# Mutating a minibinder against an HxlR family regulator

The target is an HxlR family transcriptional regulator from Pseudomonadota.

Target sequence: MTKNNTYKLTVCPMTYVLEILGDKWSFLIIRDMLFKGCCRYKQFIDSDEGVATNILADRLKKLTKHGLITQCKDPENGRQKLYHLTEKGLDLIPSILQLVKWSGHYDCNTVLSEKIMHYLNERFDEAVEIVRNEYLNNRHQPDQT

Starting minibinder: SREEIREAMRRIEAADRPDRETFRLLLFVLFSGPAALDPEAMRRYRPEAARRRVAEILGIPLQ

This is the structural model for those sequences.
Amino acid sequence: MTKNNTYKLTVCPMTYVLEILGDKWSFLIIRDMLFKGCCRYKQFIDSDEGVATNILADRLKKLTKHGLITQCKDPENGRQKLYHLTEKGLDLIPSILQLVKWSGHYDCNTVLSEKIMHYLNERFDEAVEIVRNEYLNNRHQPDQT
Amino acid sequence: SREEIREAMRRIEAADRPDRETFRLLLFVLFSGPAALDPEAMRRYRPEAARRRVAEILGIPLQ
């Protein structure tokens, strides 16, 4: 039925979400950018979950195509690229944190502490700001000068 | 392991820091996973400020 694992867009807004994020690796790439500071291909391939090179390359291309990440030349490192979240990508932070909160409520083996859950439940907008600012403050700057 | 991550987070929470800073460090450990407890693994990917602070609180040498 489906030719190349591509979801057809319908009137249901979830199909837009599935087209972009409907696989395991797209969310993990965004996680690694937000929380691990990953911005180079080599950093993503070394993930704990073990992504294959062809899958990683395809998913980085897909996220770039849909405007969630952008790329530029890595200064002084040959022909490597630096990947950065766009504003559209950063706008996913509240959705990601809501999913984390949801998992902490239902996963009986969760490592989420009461303090994290309290922050997500009672200070959610501040939690979003912290994640966004941590990414922006730690983002590797391209050497443009 | 999960228990090592829980213990690390307990120690960060006990460090008597502003709630905002504590939350930031907890998220760093949570999403870095076991690598947050190993300075060699973290050297390649992690924001340096959070890495140094977590290592300081947990008593992990940054050689």
């Amino acid at each position: 039925m489906t030719k190349n694992n591509t979801y057809k867009l319908t009137v249901c807004p979830m199909t837009y979400v599935l087209e972009i994020l409907g696989d395991k690796w797209s969310f993990l790439i965004i996680r690694d950018m937000l929380f691990k500071g990953c911005c180079r291909y080599k950093q993503f391939i070394d993930s704990d979950e073990g992504v294959a090179t062809n899958i990683l390359a395809d998913r980085l291309k897909k996220l770039t195509k849909h405007g969630l990440i952008t790329q530029c030349k890595d200064p002084e490192n040959g022909r490597q690229k630096l990947y950065h979240l766009t504003e559209k990508g950063l706008d996913l932070i509240p959705s990601i944190l809501q999913l984390v909160k949801w998992s902490g409520h239902y996963d009986c083996n969760t490592v989420l502490s009461e303090k994290i859950m309290h922050y997500l439940n009672e200070r959610f907008d501040e939690a979003v700001e912290i994640v966004r600012n941590e990414y922006l403050n730690n983002r590797h700057q391209p050497d443009q000068t | 392991s999960r228990e090592e991550i829980r213990e690390a987070m307990r120690r960060i929470e006990a460090a008597d820091r502003p709630d905002r800073e504590t939350f930031r460090l907890l998220l760093f450990v949570l999403f870095s996973g076991p690598a947050a407890l190993d300075p060699e693994a973290m050297r390649r990917y992690r924001p340096e400020a959070a890495r140094r602070r977590v290592a300081e609180i947990l008593g992990i040498p940054l050689q």

Every structure and binding outcome here is computed, not measured.

## Helices 1 and 2 and the nearby loop

Is the Thr22→Ile, Leu26→Ala mutant worth pursuing for binding?

Result: Not for binding, which is predicted to stay about the same. In binder helix 2, position 22 only grazes target Lys115 either way. Leu26 packs on target Lys115 and Ile116; alanine keeps only Ile116, so a large side chain seems dispensable here. The starting design remains the current lead.

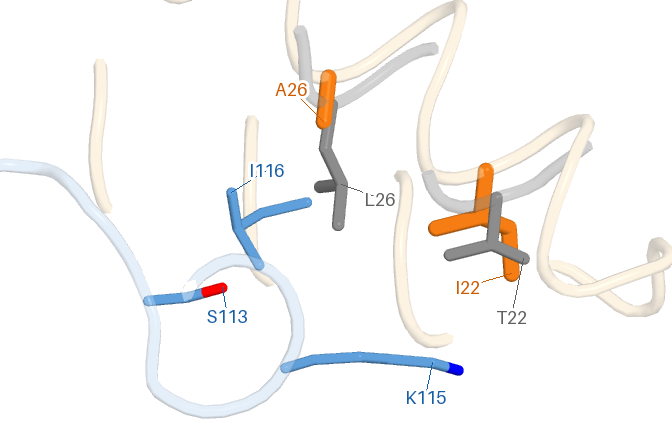
Leu26→Ala and Thr22→Ile beside target Ser113, Lys115 and Ile116, with old side chains gray, new ones orange and target residues blue. Here and below, any dashes link polar atoms that lie close in one sampled model; some don't hold up in repeat predictions, and the text doesn't count them.

What's the binding verdict on Ser32→Lys with Pro47→Glu?

Result: Unfavorable, with weaker predicted binding. Ser32 in helix 2 and Pro47 in a loop both lightly touch target Phe35 and Lys36. The mutant has no reliable pose, but lysine may repel target Lys36, and losing proline may loosen the loop. Neither mutation is kept.

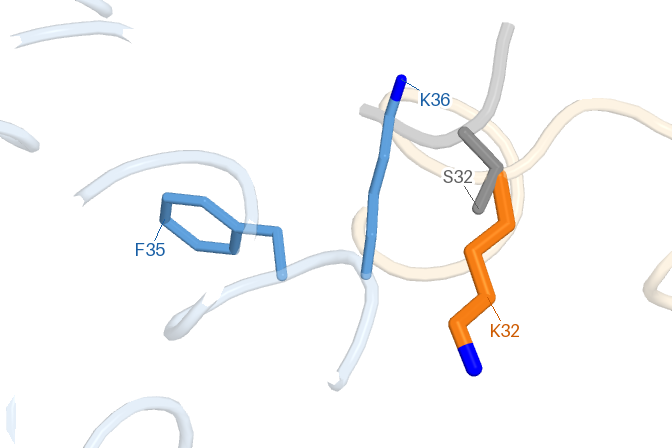
Ser32→Lys near target Phe35 and Lys36.

How do Arg6→Tyr and Glu13→Tyr affect binding?

Result: Predicted binding suffers badly, and both are dropped. In helix 1, Arg6 hydrogen-bonds to the backbone of target Asn109 and Thr110, and Glu13 to target Ser113. The mutant cannot be placed with confidence; stiff aromatic rings probably reproduce these bonds poorly.

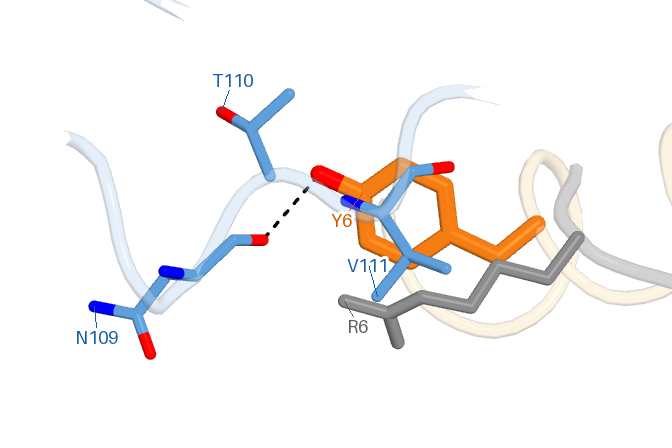
Arg6→Tyr beside target Asn109, Thr110 and Val111.

Asp19→Thr with Leu27→Glu: gain, loss or wash?

Result: A large predicted loss, so the current lead stands. In helix 2, Asp19 forms salt bridges with target Lys115 and Arg123, which neutral threonine cannot do. Leu27 brushes target Phe35 and Val131, an oily setting for glutamate. Either mutation could be responsible, and the mutant's pose is uncertain.

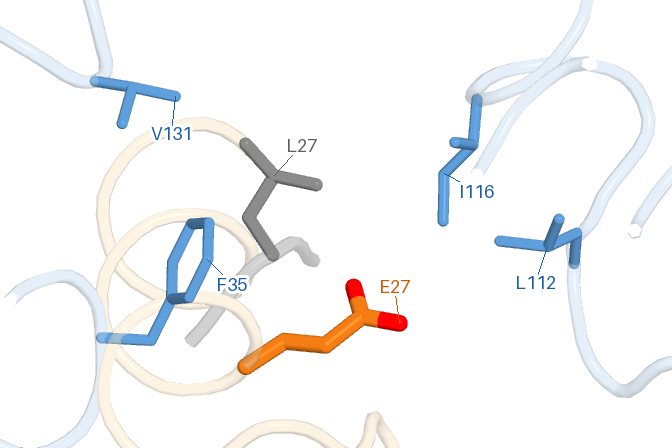
Leu27→Glu, laid onto the earlier design's pose, with target Phe35, Leu112, Ile116 and Val131.

Is Asp19→Gln with Phe23→Tyr worth pursuing?

Result: No, it is predicted to bind worse. Gln19 loses both salt bridges and finds no steady partner. Phe23, a turn along helix 2, packs among target Tyr119, Leu120, Ala127 and Ile130. Tyrosine keeps Tyr119 but otherwise shifts to Lys115 and Ile116, perhaps because its hydroxyl suits the hydrophobic pocket poorly.

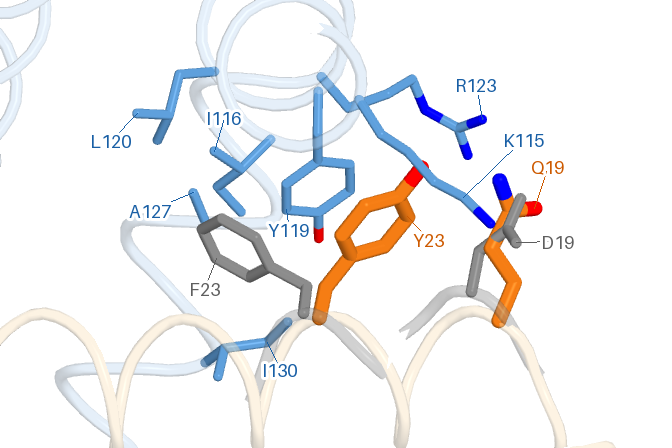
Phe23→Tyr and Asp19→Gln with target Lys115, Tyr119, Leu120, Arg123, Ala127 and Ile130.

## Helix 2 and the residues beyond it

What's the verdict on Arg24→Ala, Phe31→Leu and Pro47→Ser?

Result: Weaker predicted binding, and none is kept. Binder Arg24 packs on target Ile130 and forms a salt bridge with Glu134, while binder Phe31 rests on target Arg31, Phe35 and Val100. No dependable pose emerges, but alanine removes the charge, leucine offers less surface, and serine may relax the loop.

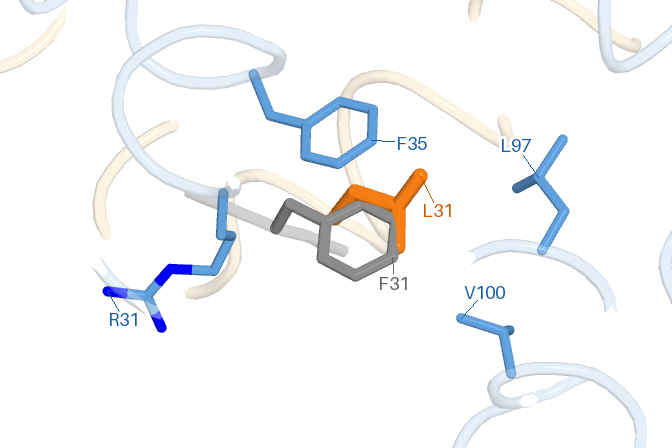
Binder Phe31→Leu near target Arg31, Phe35, Leu97 and Val100.

What do Arg24→His and Phe31→Gly do to binding?

Result: Modelled binding suffers, and the pose is again unresolved. Histidine is short and mostly neutral, a poor partner for target Glu134. Glycine removes the binder's ring and can destabilize a helix. Both are dropped, and because these positions again change together, their effects cannot be separated.

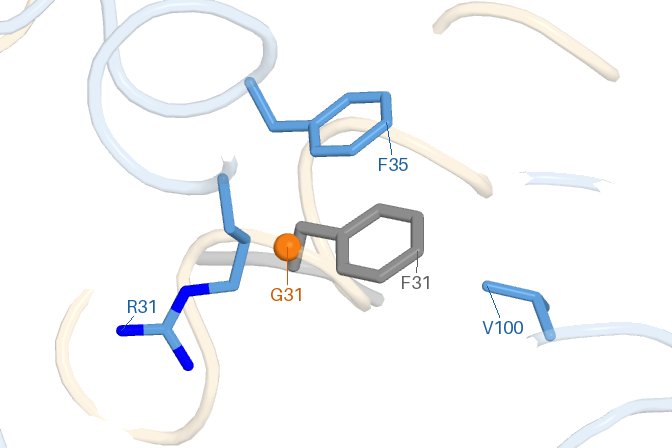
Binder Phe31→Gly opposite target Arg31, Phe35 and Val100.

Do Ile5→Phe, Leu26→Asp and Arg44→Val make a gain, a loss or a wash?

Result: A predicted loss, with no trustworthy pose; the current lead stays. Ile5 in helix 1 packs on target Val111, where phenylalanine may be too bulky. Asp26 would bring charge beside hydrophobic target Ile116. In helix 3, valine cannot maintain Arg44's salt bridge to target Asp46.

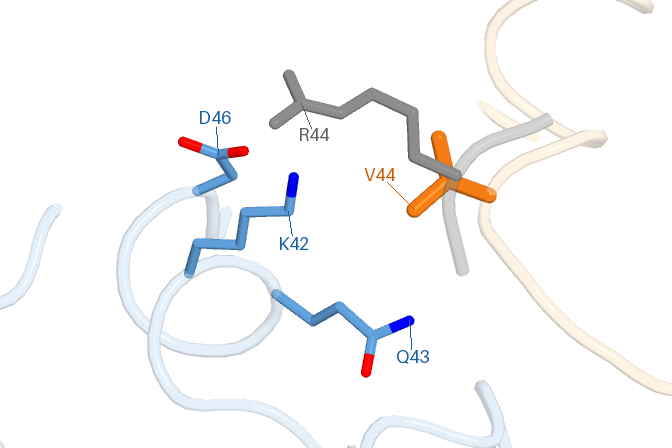
Arg44→Val near target Lys42, Gln43 and Asp46.

Is Arg46→Gly with Ala49→Ser worth pursuing?

Result: Yes, it is predicted to bind better and becomes the current lead. In the binder loop, Arg46 barely reaches target Lys36, and glycine lightly touches both Lys36 and Gly37. Position 49, in helix 4, has no steady contact before or after. These contacts explain little, though glycine may relieve charge repulsion or let the loop settle closer.

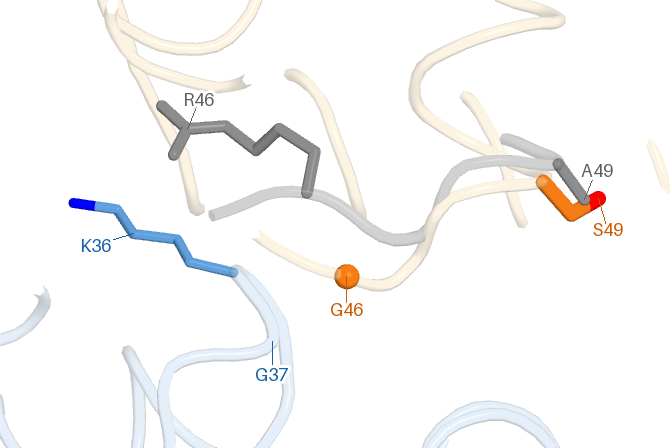
Arg46→Gly and Ala49→Ser, with target Lys36 and Gly37.

## Around target Val111 and Ile116

What's the verdict on Glu13→Met, Leu26→Arg and Leu30→Ile?

Result: Much weaker predicted binding, and all are discarded. Methionine cannot replace Glu13's hydrogen bond to target Ser113, and Arg26 would set a positive charge near target Lys115. Isoleucine reshapes the helix 2 side chain that packs on target Leu112. Without a credible pose, these remain possible causes only.

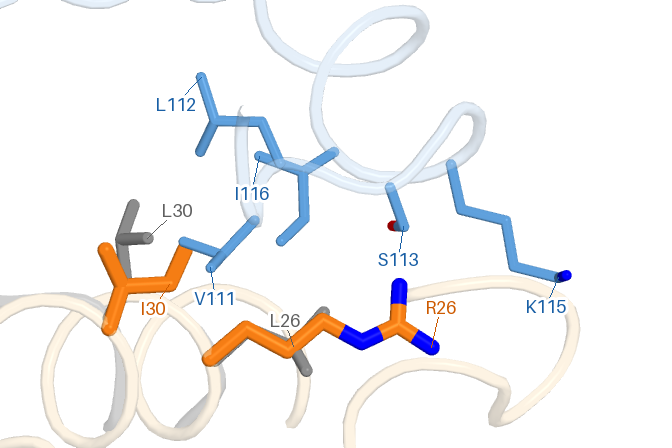
Leu30→Ile and Leu26→Arg near target Val111, Leu112, Lys115 and Ile116.

How does binding respond to Met9→Ile, Leu26→Ala and Ser32→Leu?

Result: Predicted binding improves, and all three join the current lead. Ile9 in helix 1 keeps methionine's packing on target Ile116, while Ala26 again keeps Ile116 and releases Lys115. Leu32 packs on target Lys36, which serine only skimmed, plausibly using the lysine's hydrocarbon stem. Since Ala26 appeared in a neutral mutant earlier, Ile9 or Leu32 may contribute more, but neither is tested alone.

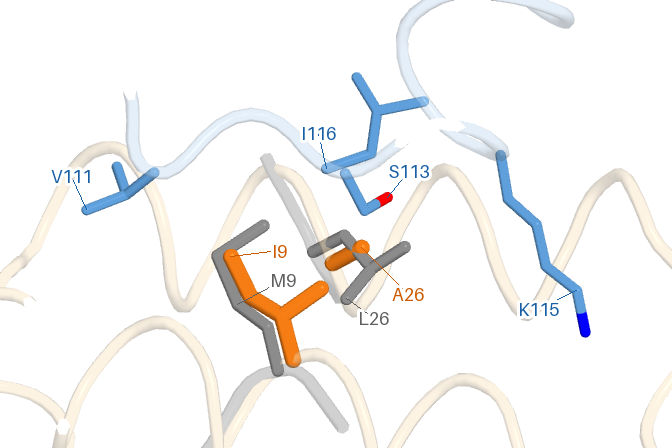
Met9→Ile and Leu26→Ala near target Val111, Lys115 and Ile116.

Gain, loss or wash for Ile5→Val, Leu30→Val and Arg44→Glu?

Result: A predicted gain, making this the current lead. The smaller valines preserve existing packing, Val5 on target Val111 and Val30 on Val111 and Leu112. Arg44, already without its salt bridge, had a backbone hydrogen bond to target Gln43; Glu44 merely grazes that residue. Binder Glu13 adds a backbone hydrogen bond to target Lys115. The helices may sit closer, though the contacts do not clearly explain the gain.

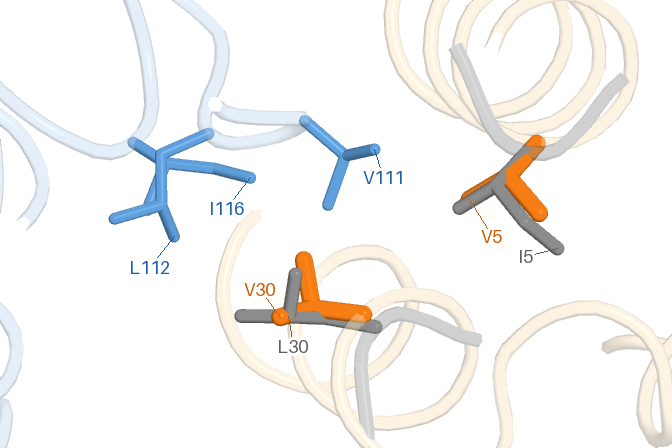
Leu30→Val and Ile5→Val against target Val111, Leu112 and Ile116.

## Around target Ile130 and Glu134

Is the Phe23→Leu, Gly46→Thr, Glu48→Asn mutant worth pursuing?

Result: No, predicted binding is weaker. Leu23 keeps target Ile116, Tyr119 and Ala127 but loses Leu120 and Ile130, apparently underfilling the pocket. In the current lead, Gly46 makes a backbone-to-backbone hydrogen bond with target Lys36, which Thr46 lacks. In helix 4, Asn48 packs on target Asn138 without Glu48's backbone hydrogen bond to it.

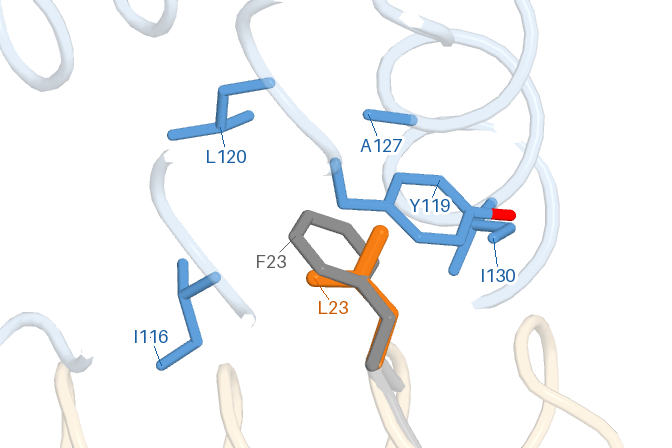
Phe23→Leu among target Ile116, Tyr119, Leu120, Ala127 and Ile130.

What's the verdict on Arg20→Glu, Arg24→Lys and Ala26→Glu?

Result: Unfavorable, as modelled binding weakens; none is kept. Glu20 in helix 2 still packs on target Ile130 but loses arginine's salt bridge to Glu129 and brings negative charge to an acidic patch. Glu26 holds a charge against target Ile116. Lys24 preserves arginine's packing and its bridge to target Glu134, making it the least likely cause.

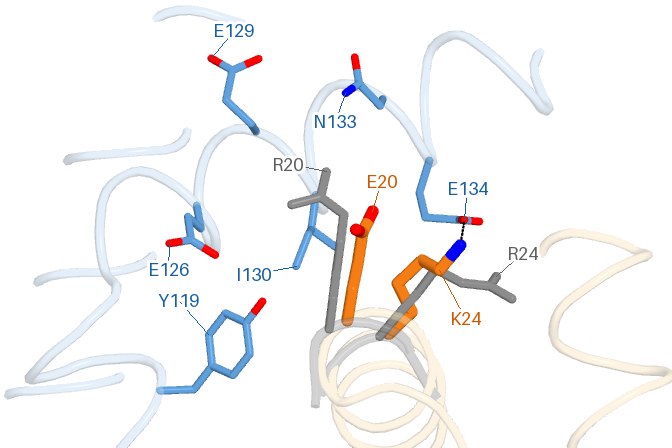
Arg24→Lys and Arg20→Glu near target Glu126, Glu129, Ile130 and Glu134.

## Around target Ser113 and Phe35

What is the effect of Val5→Ala, Glu13→Tyr and Glu44→Ile?

Result: Predicted binding falls sharply, so the current lead is retained. Ala5 hardly reaches target Val111, where valine packed. Tyr13 lies on target Lys115 and Ile116 but loses the hydrogen bonds to Ser113 and Lys115, suggesting that packing cannot replace them. Position 44 only brushes target Gln43 either way.

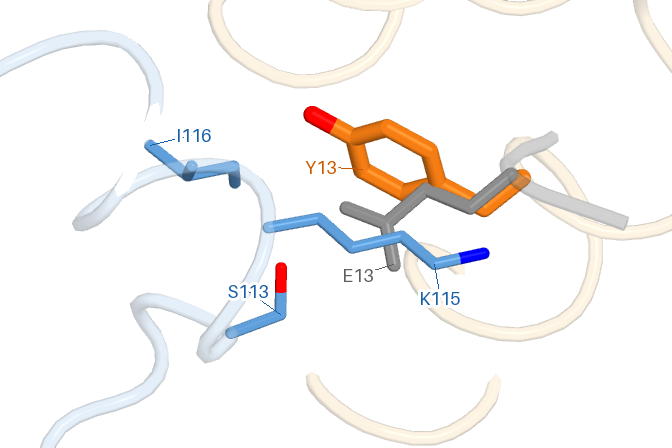
Glu13→Tyr beside target Ser113, Lys115 and Ile116.

Ala26→Val, Phe31→Ser and Ala50→Thr: gain, loss or wash?

Result: A large predicted loss, and all are dropped. Binder Ser31 packs on target Phe35 and hydrogen-bonds to its backbone, but gives up the ring's contacts with target Arg31 and Val100, the likeliest cause. Val26 packs on target Ile116 as alanine did, and position 50 in helix 4 still just skims target Glu134.

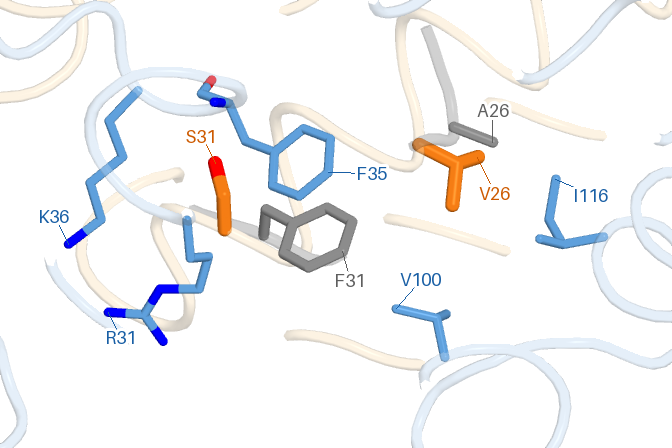
Binder Phe31→Ser and Ala26→Val with target Arg31, Phe35, Val100 and Ile116.

## What this target wants

The best design carries Ile5→Val, Met9→Ile, Leu26→Ala, Leu30→Val, Ser32→Leu, Arg44→Glu, Arg46→Gly and Ala49→Ser. It is predicted to bind far better than the start, with a confidently modelled interface in which Ser49 now hydrogen-bonds to target Glu134 and Asn138.

Final sequence: SREEVREAIRRIEAADRPDRETFRLALFVVFLGPAALDPEAMREYGPESARRRVAEILGIPLQ

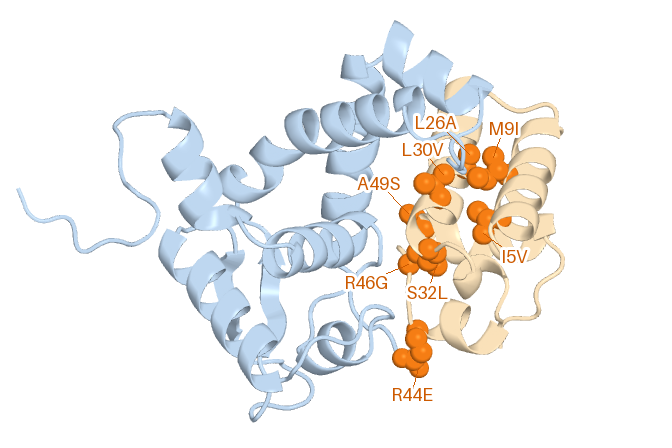
The final complex, with the target pale blue, the binder pale orange and side chains that differ from the start as orange spheres.

Because mutations always came in groups, each preference is an inference. The predictions favor two aromatic anchors: binder Phe23 in the pocket around target Tyr119, Leu120 and Ile130, and binder Phe31 against target Arg31, Phe35 and Val100. Along target Val111, Leu112 and Ile116, they favor compact hydrophobic residues, namely Val5, Ile9, Ala26 and Val30, with Leu32 further along against target Lys36.

Among polar contacts, they favor binder Arg6 against the backbone of target Asn109 and Thr110, Glu13 at Ser113, and Asp19 at Arg123. Positive side chains at binder positions 20 and 24 suit target Glu129 and Glu134. In the binder loop, Gly46 and Pro47 are preferred.

The predictions argue against replacing either phenylalanine, putting a charge at binder positions 26 or 27, making position 20 acidic, or trading the polar bonds of Glu13 and Asp19 for packing or a neutral side chain.